# Fitting an antibody Fv to a Falsibacillus Hsp20 protein

The site on this Hsp20/alpha crystallin family protein from Falsibacillus posed a problem of mixed chemistry. It was built mostly of strands, with aromatic and aliphatic side chains lying among acidic and basic ones. A binder had to cover the nonpolar groups while accommodating charges of both signs.

Target sequence: MDENQFDSGELEKCLEQMFLDPLTSLLDYTQFRVDVFETGEEIIVEALFQDSHFQEIILARKDECLEIEIVLDDQSKRKRDISFPFSLQFIPFETFWDDRRLEVRMKKKIESSPQPTMYRIQSS

Starting Fv: VH: EVQLVESGGGLVQPGGSLRLSCAASGYTFSSLYMNWVRQAPGKGLEWMGWISSSSDSRIYADSVKGRFTFSLDTSKSTAYLQMNSLRAEDTAVYYCARGGFAFTLDYWGQGTLVTVSS VL: DIQMTQSPSSLSASVGDRVTITCKASQNIGYRLAWYQQKPGKAPKALIYSADFLESGVPYRFSGSGSGTDFTLTISSLQPEDFATYYCQQTLSLPFTFGQGTKVEIK

Structure prediction before any mutation:
Amino acid sequence: MDENQFDSGELEKCLEQMFLDPLTSLLDYTQFRVDVFETGEEIIVEALFQDSHFQEIILARKDECLEIEIVLDDQSKRKRDISFPFSLQFIPFETFWDDRRLEVRMKKKIESSPQPTMYRIQSS
Amino acid sequence: EVQLVESGGGLVQPGGSLRLSCAASGYTFSSLYMNWVRQAPGKGLEWMGWISSSSDSRIYADSVKGRFTFSLDTSKSTAYLQMNSLRAEDTAVYYCARGGFAFTLDYWGQGTLVTVSS
Amino acid sequence: DIQMTQSPSSLSASVGDRVTITCKASQNIGYRLAWYQQKPGKAPKALIYSADFLESGVPYRFSGSGSGTDFTLTISSLQPEDFATYYCQQTLSLPFTFGQGTKVEIK
Repeated sequence: MDENQFDSGELEKCLEQMFLDPLTSLLDYTQFRVDVFETGEEIIVEALFQDSHFQEIILARKDECLEIEIVLDDQSKRKRDISFPFSLQFIPFETFWDDRRLEVRMKKKIESSPQPTMYRIQSS
Repeated sequence: EVQLVESGGGLVQPGGSLRLSCAASGYTFSSLYMNWVRQAPGKGLEWMGWISSSSDSRIYADSVKGRFTFSLDTSKSTAYLQMNSLRAEDTAVYYCARGGFAFTLDYWGQGTLVTVSS
Repeated sequence: DIQMTQSPSSLSASVGDRVTITCKASQNIGYRLAWYQQKPGKAPKALIYSADFLESGVPYRFSGSGSGTDFTLTISSLQPEDFATYYCQQTLSLPFTFGQGTKVEIK
């Protein structure tokens, strides 16, 4: 499989450009904060829902984009799109969450079968 | 509740070996990073490295690389730290700590003291 | 390695005082900073993750701020149980280094 798909230099450059984009700061403020961590084995996306609790989280794979949508206790909806320099179609996700935060852990490993397009997480 | 309990500390001579254990309970062991942190007497905290429950990641700080080995027994929810070729400067309290959100060490064991002295 | 420098190394304060501890990173770390409290003879306890998010169960008198290279931990009204050593830690790049610590003492 294509191990070069996970070139950390390319991902690092992509993340740096995201940090510098003024829209990122605006979306962190108006929607919710997102941060992206990289290890040798994983890419970890974190969404932080300051002071608000979610009722539902919807994760969607849109080729090279991870879409995170949350429905808050007051029925308002917030959304972030995170773009990657590679397709997410065959990359497995593992999720870890509580009522104020979500972690999407993507393994640096290409599976042979397509992964689900959408995941739904209900609070409690 | 999440609990981490270290054991195996003690007095050892320079050049000796010890194995520390970190028994974990109260969470899904396979989903998180287990970190080792040490603190020499009267000194600050030193991150020594981590091991992933998926066994795909073992990272060591330079100060211990080659001498210390991390391992996991997921069936017993236990992490191990094998310390070899111990030196006086390895004298410290050794903690295991769970890496949660943002790799923050959200739960720590009580620590176990290792003293390296002749 | 990213160096984390805390200021001050120690301070003395009275119950009720506002206490401010700073942590400076040797390079831009975004929001990837945690704060820990350690009392003598005890393991550290996480207070804040991602620069300014309180861990569950941490009193609201604790707050974090900052991004990039300059970070602050604030205790708005110091309580007797807050006399401890405080550490920052960066979580951007391995090894995840700690600051040297700030000891908060009574008077």

The structures and outcomes were all computed, so each statement about binding is a prediction from a modelled interface. Residues are numbered sequentially along each chain, without an antibody numbering scheme. Binder residues carry VH or VL, and unprefixed residues belong to the target. Each mutant was compared with the parent, meaning the best design up to that point.

## 1. VH L32E

VH L32E was expected to lower affinity for the target sharply. The leucine, in CDR-H1, had only grazed R105. Glutamate might seem a natural partner for that arginine, but the mutant could not be placed reliably on the target. The leucine's light contact did not account for so large a loss, though the position may need a nonpolar side chain. The starting design remained the parent.

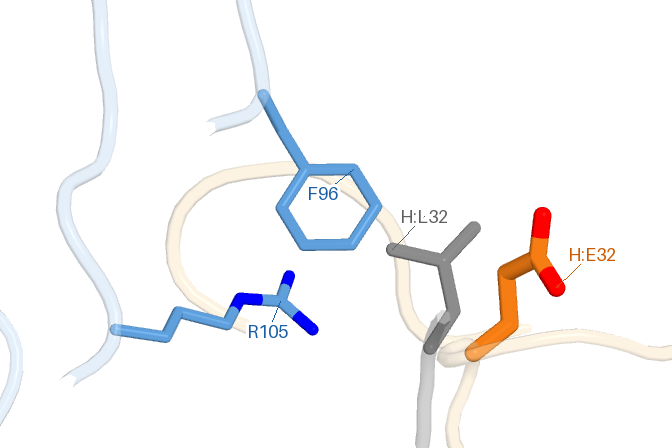
VH L32E near target F96 and R105, with the old side chain in gray, the new one in orange and target residues in blue. Each close-up shows one of several predicted models, with close polar atoms joined by dashes; the text counts only contacts that most of the models share.

## 2. VH F103Y

Mutant VH F103Y, modelled against the target, showed about the same affinity as the parent. In CDR-H3, the phenylalanine had rested on a largely nonpolar patch formed by F37, T39 and I44. The tyrosine instead lay against E42 and R105 and hydrogen-bonded to E42, and the whole pose shifted.

The VH G100 backbone gained a hydrogen bond to R105. Meanwhile, the bonds from the VH A102 backbone to E46 and from VL R32 to the V36 backbone disappeared, as did the packing of VL Y31 on R33. These gains and losses apparently balanced, and the replacement was not kept.

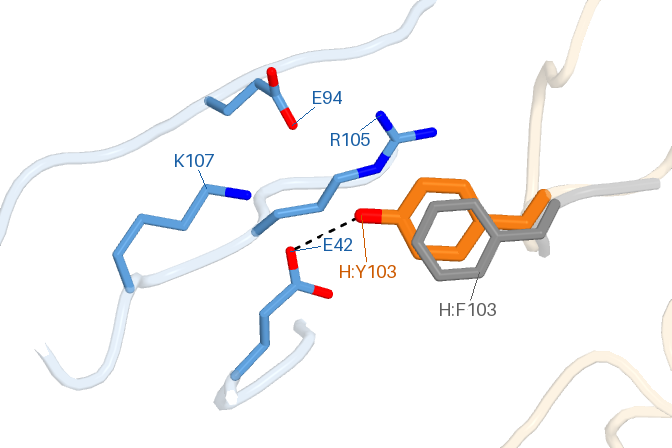
VH F103Y with target E42, E94, R105 and K107, the old binder laid onto the new pose.

## 3. VH F101L

With VH F101L present, the binder's hold on the target was predicted to loosen greatly. This CDR-H3 phenylalanine had packed against E46, R101, L102 and E103, and the leucine mutant yielded no dependable pose. Leucine is also hydrophobic, but it probably could not cover the same surface as a broad, flat ring. The parent was retained.

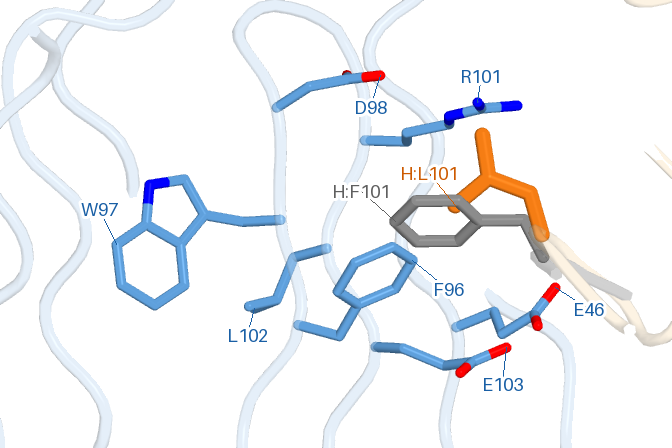
VH F101L laid onto the earlier design's pose, with target E46, F96, W97, D98, R101, L102 and E103.

## 4. VL T91S

On making VL T91S, recognition of the target was predicted to improve. The CDR-L3 threonine had just brushed F37, and the serine made no consistent target contact. Elsewhere, VH F101 gained packing against D98, and the backbone hydrogen bond to R105 passed from VH S31 to VH G100.

The benefit therefore seemed indirect: removing a methyl group may have given neighbouring loops room to settle. This mutant became the parent.

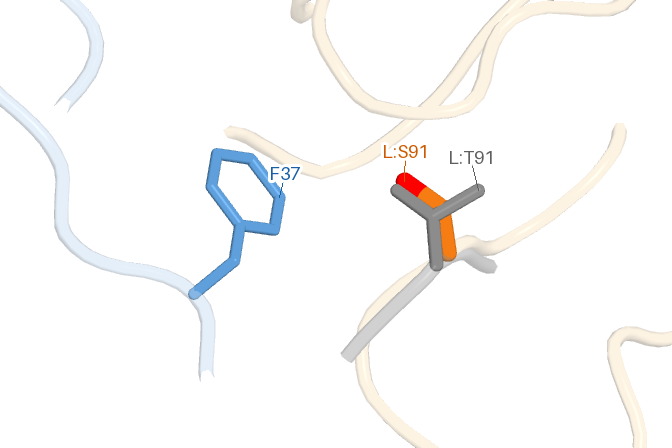
VL T91S beside target F37.

## 5. VH S55D

VH S55D was expected to lower affinity. The CDR-H2 serine had sat against E42, whereas the aspartate brought a negative charge close to E41. Repulsion from this acidic edge of the site was the likely cost. VH S54 also exchanged its backbone hydrogen bond to K107 for one through its side chain, and VL Y49 lost its packing on L48. Serine stayed.

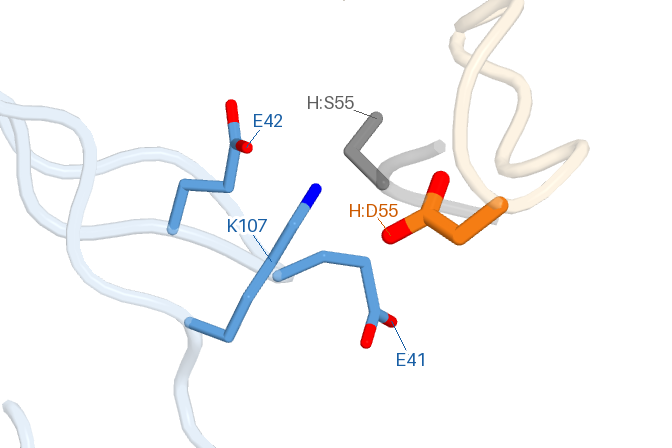
VH S55D with target E41, E42 and K107.

## 6. VL D52Q

For mutant VL D52Q, the computed result was a large loss in affinity. The CDR-L2 aspartate had formed a salt bridge with R33, and with glutamine no convincing complex emerged. Glutamine can hydrogen-bond but is longer and uncharged, which suggested that polarity alone could not stand in for the ion pair. The parent was unchanged.

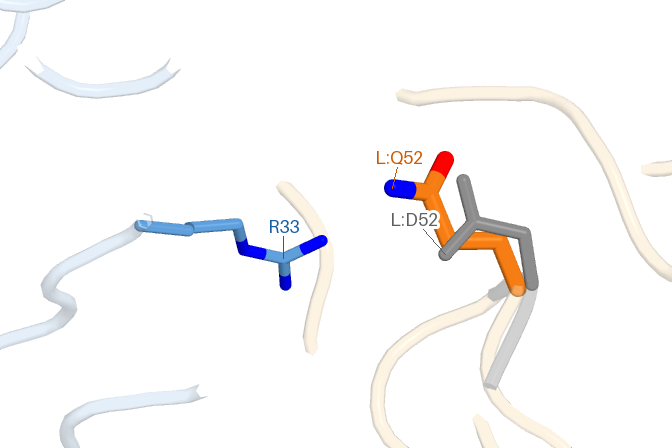
VL D52Q beside target R33.

## 7. VH D56N

With VH D56N in place, the modelled hold on the target loosened. Both the aspartate and the asparagine at this CDR-H2 position made only marginal contact with E41. Removing a negative charge near a glutamate might have been expected to help, so the local contacts did not explain the result. Farther away, the bond from the VH G100 backbone to R105 and the packing of VL Y49 on L48 were lost. The replacement was dropped.

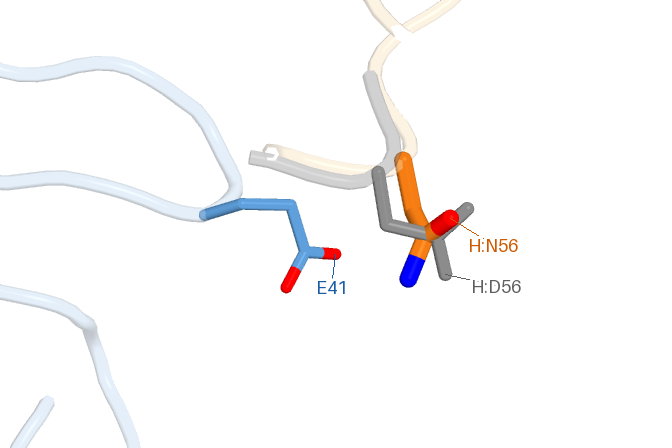
VH D56N beside target E41.

## 8. VH F101Y

Should VH F101Y be made, the prediction ran, recognition would deteriorate severely. In this parent, the phenylalanine nestled against F96, W97, D98, R101, L102 and E103. Adding a hydroxyl left the mutant without a trustworthy pose.

Taken with the leucine result, this suggested a closely fitted pocket that needed the ring but had no room, or no polar partner, for a group at its tip. Phenylalanine was kept.

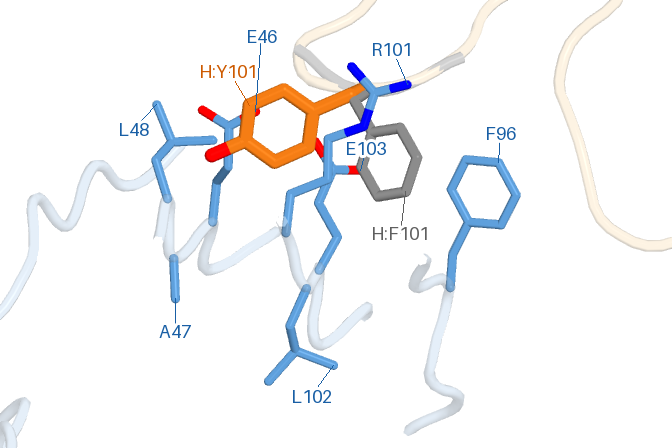
VH F101Y laid onto the earlier design's pose, with target E46, A47, L48, F96, R101, L102 and E103.

## 9. VL R32N

VL R32N was expected to lower affinity drastically. The CDR-L1 arginine had formed a salt bridge with D35, hydrogen-bonded to the V36 backbone and lain against F37. The position of the asparagine mutant on the target was left uncertain. A short, neutral amide presumably lacked both the charge and the reach to do those jobs, and the parent stood.

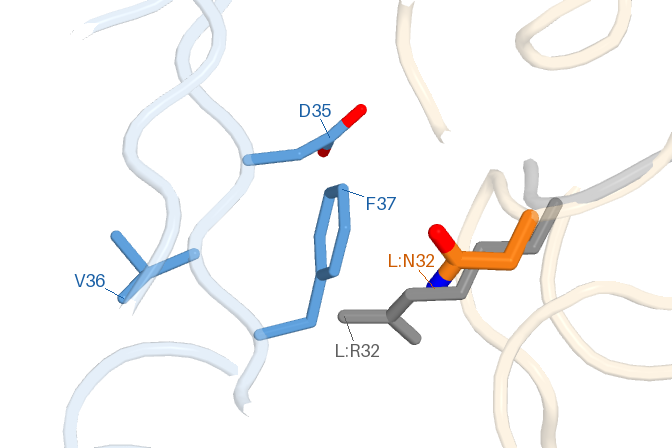
VL R32N with target D35, V36 and F37.

## 10. VH A102S

Mutant VH A102S, modelled against the target, showed a gain in affinity. The CDR-H3 alanine had packed on F37 and hydrogen-bonded to E103 through its backbone. Serine gave up the packing but kept that bond, and it engaged E46 through both backbone and side chain. A small hydroxyl donor seemed well suited to the nearby carboxylate.

VH Y33 also gained packing on E42, as did VL R32 on D35, and the backbone bond to R105 returned from VH G100 to VH S31. This mutant, which also carried VL T91S, became the parent.

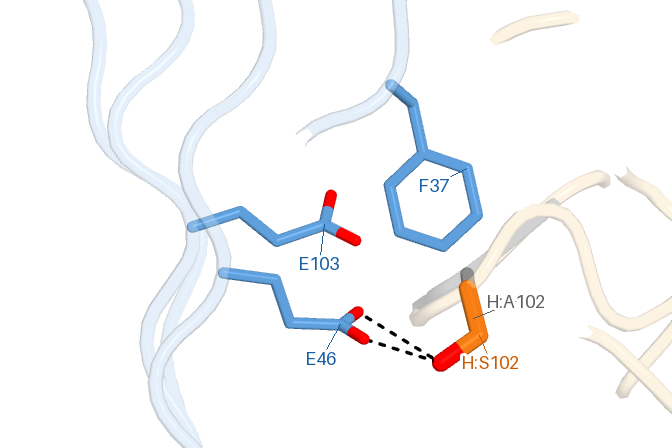
VH A102S with target F37, E46 and E103.

## 11. VH Y33H

Once VH Y33H was present, the predicted hold on the target loosened greatly. The CDR-H1 tyrosine had both packed against E42 and hydrogen-bonded to it, while histidine only skimmed E42 and R105. The shorter side chain probably could not bring a donor as far as the carboxylate. Tyrosine was retained.

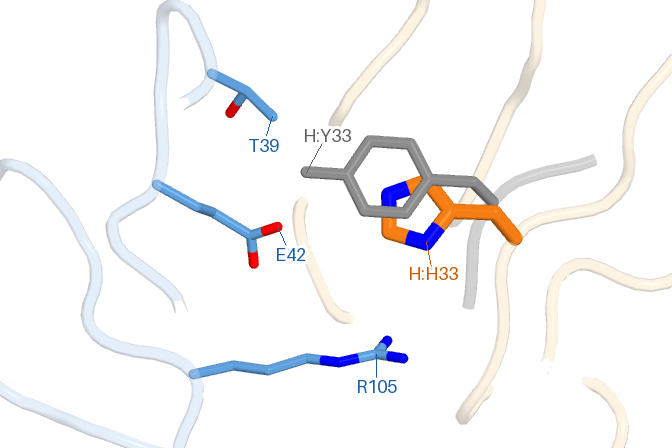
VH Y33H with target T39, E42 and R105.

## 12. VL S91R

With VL S91R, recognition was predicted to deteriorate. In this parent the serine lightly touched F37. Arginine found no lasting target contact despite its length, and VH Y33 lost its packing on E42. Since serine had also outperformed threonine, the position appeared to favor a small side chain, perhaps because bulk disturbed adjacent loops. The parent was kept.

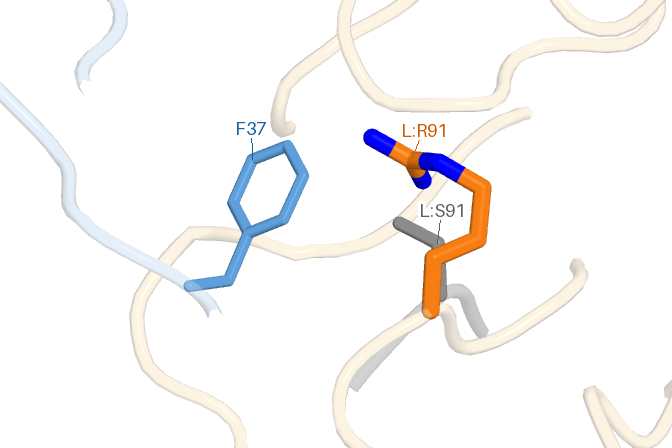
VL S91R beside target F37.

## 13. VL Y31E

VL Y31E was expected to lower affinity for the target. The CDR-L1 tyrosine had packed against R33, and the glutamate formed a salt bridge with it instead. However, the adjacent VL R32 lost its packing on D35 and its bond to the V36 backbone. VL Y49 gained a hydrogen bond to R101, and the backbone bond to R105 moved from VH S31 to VH G100.

Because R33 already had an acidic partner in VL D52, a second one may have been worth less than the ring and the neighbouring contacts it cost. The replacement was not adopted.

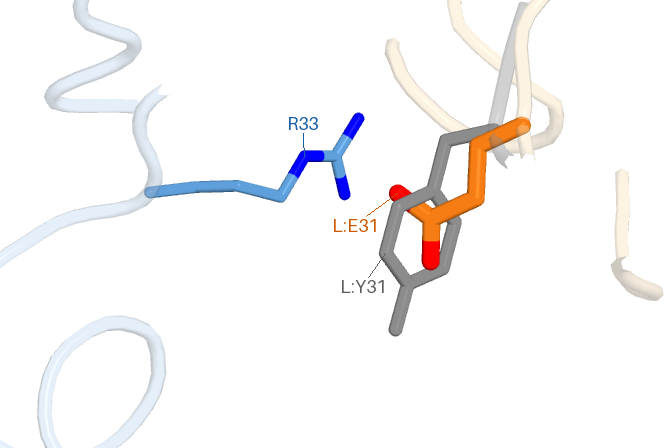
VL Y31E beside target R33.

## 14. VL D52Y

For mutant VL D52Y, the computed result was a loss in affinity. The salt bridge to R33 gave way to a glancing contact from the tyrosine. VH Y33 lost its packing on E42, although VL Y49 gained a hydrogen bond to R101. Both neutral replacements at VL position 52 thus pointed to the value of the charge, but the contacts did not show why tyrosine cost less than glutamine. Aspartate stayed.

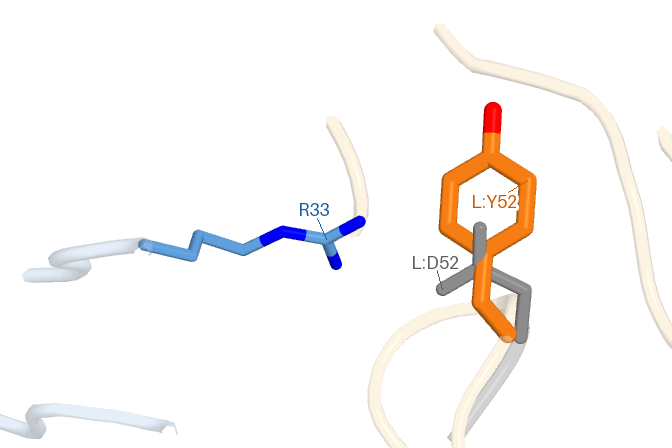
VL D52Y beside target R33.

## The best design

The best design was VL T91S/VH A102S. It was predicted to bind far better than the starting Fv, with moderate confidence in the modelled interface.

Final Fv: VH: EVQLVESGGGLVQPGGSLRLSCAASGYTFSSLYMNWVRQAPGKGLEWMGWISSSSDSRIYADSVKGRFTFSLDTSKSTAYLQMNSLRAEDTAVYYCARGGFSFTLDYWGQGTLVTVSS VL: DIQMTQSPSSLSASVGDRVTITCKASQNIGYRLAWYQQKPGKAPKALIYSADFLESGVPYRFSGSGSGTDFTLTISSLQPEDFATYYCQQSLSLPFTFGQGTKVEIK

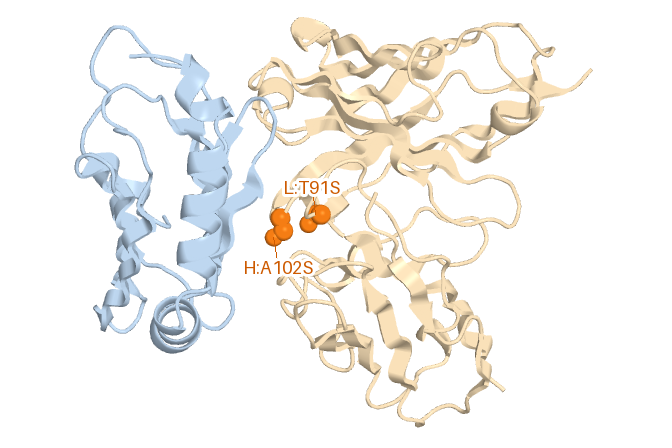
The whole final complex, with the target in pale blue, the binder in pale orange and side chains that differ from the start as orange spheres.

## What the target wanted

The predictions favored a CDR-H3 with phenylalanine at VH 101, filling the pocket around F96 and L102, and a small hydrogen-bond donor at VH 102 for E46. VH 103 accepted either phenylalanine or tyrosine, though in different poses. In CDR-H1, they favored leucine at VH 32, which packed on F96 in the final model, and tyrosine at VH 33 to reach E42.

On the light chain, they favored arginine at VL 32 opposite D35, with aspartate at VL 52 and a ring at VL 31 sharing R33. VL 91 did best with a small serine. VL Y49, VL F53 and VL E55 added contacts around L48, Q50 and R101 but were never varied.

The models argued against altering the VH F101 ring, shortening VH Y33, neutralizing VL R32, VL D52 or VH D56, and adding bulk at VL 91. New acids at VH 32, VH 55 and VL 31 were also disfavored, even when one formed a salt bridge.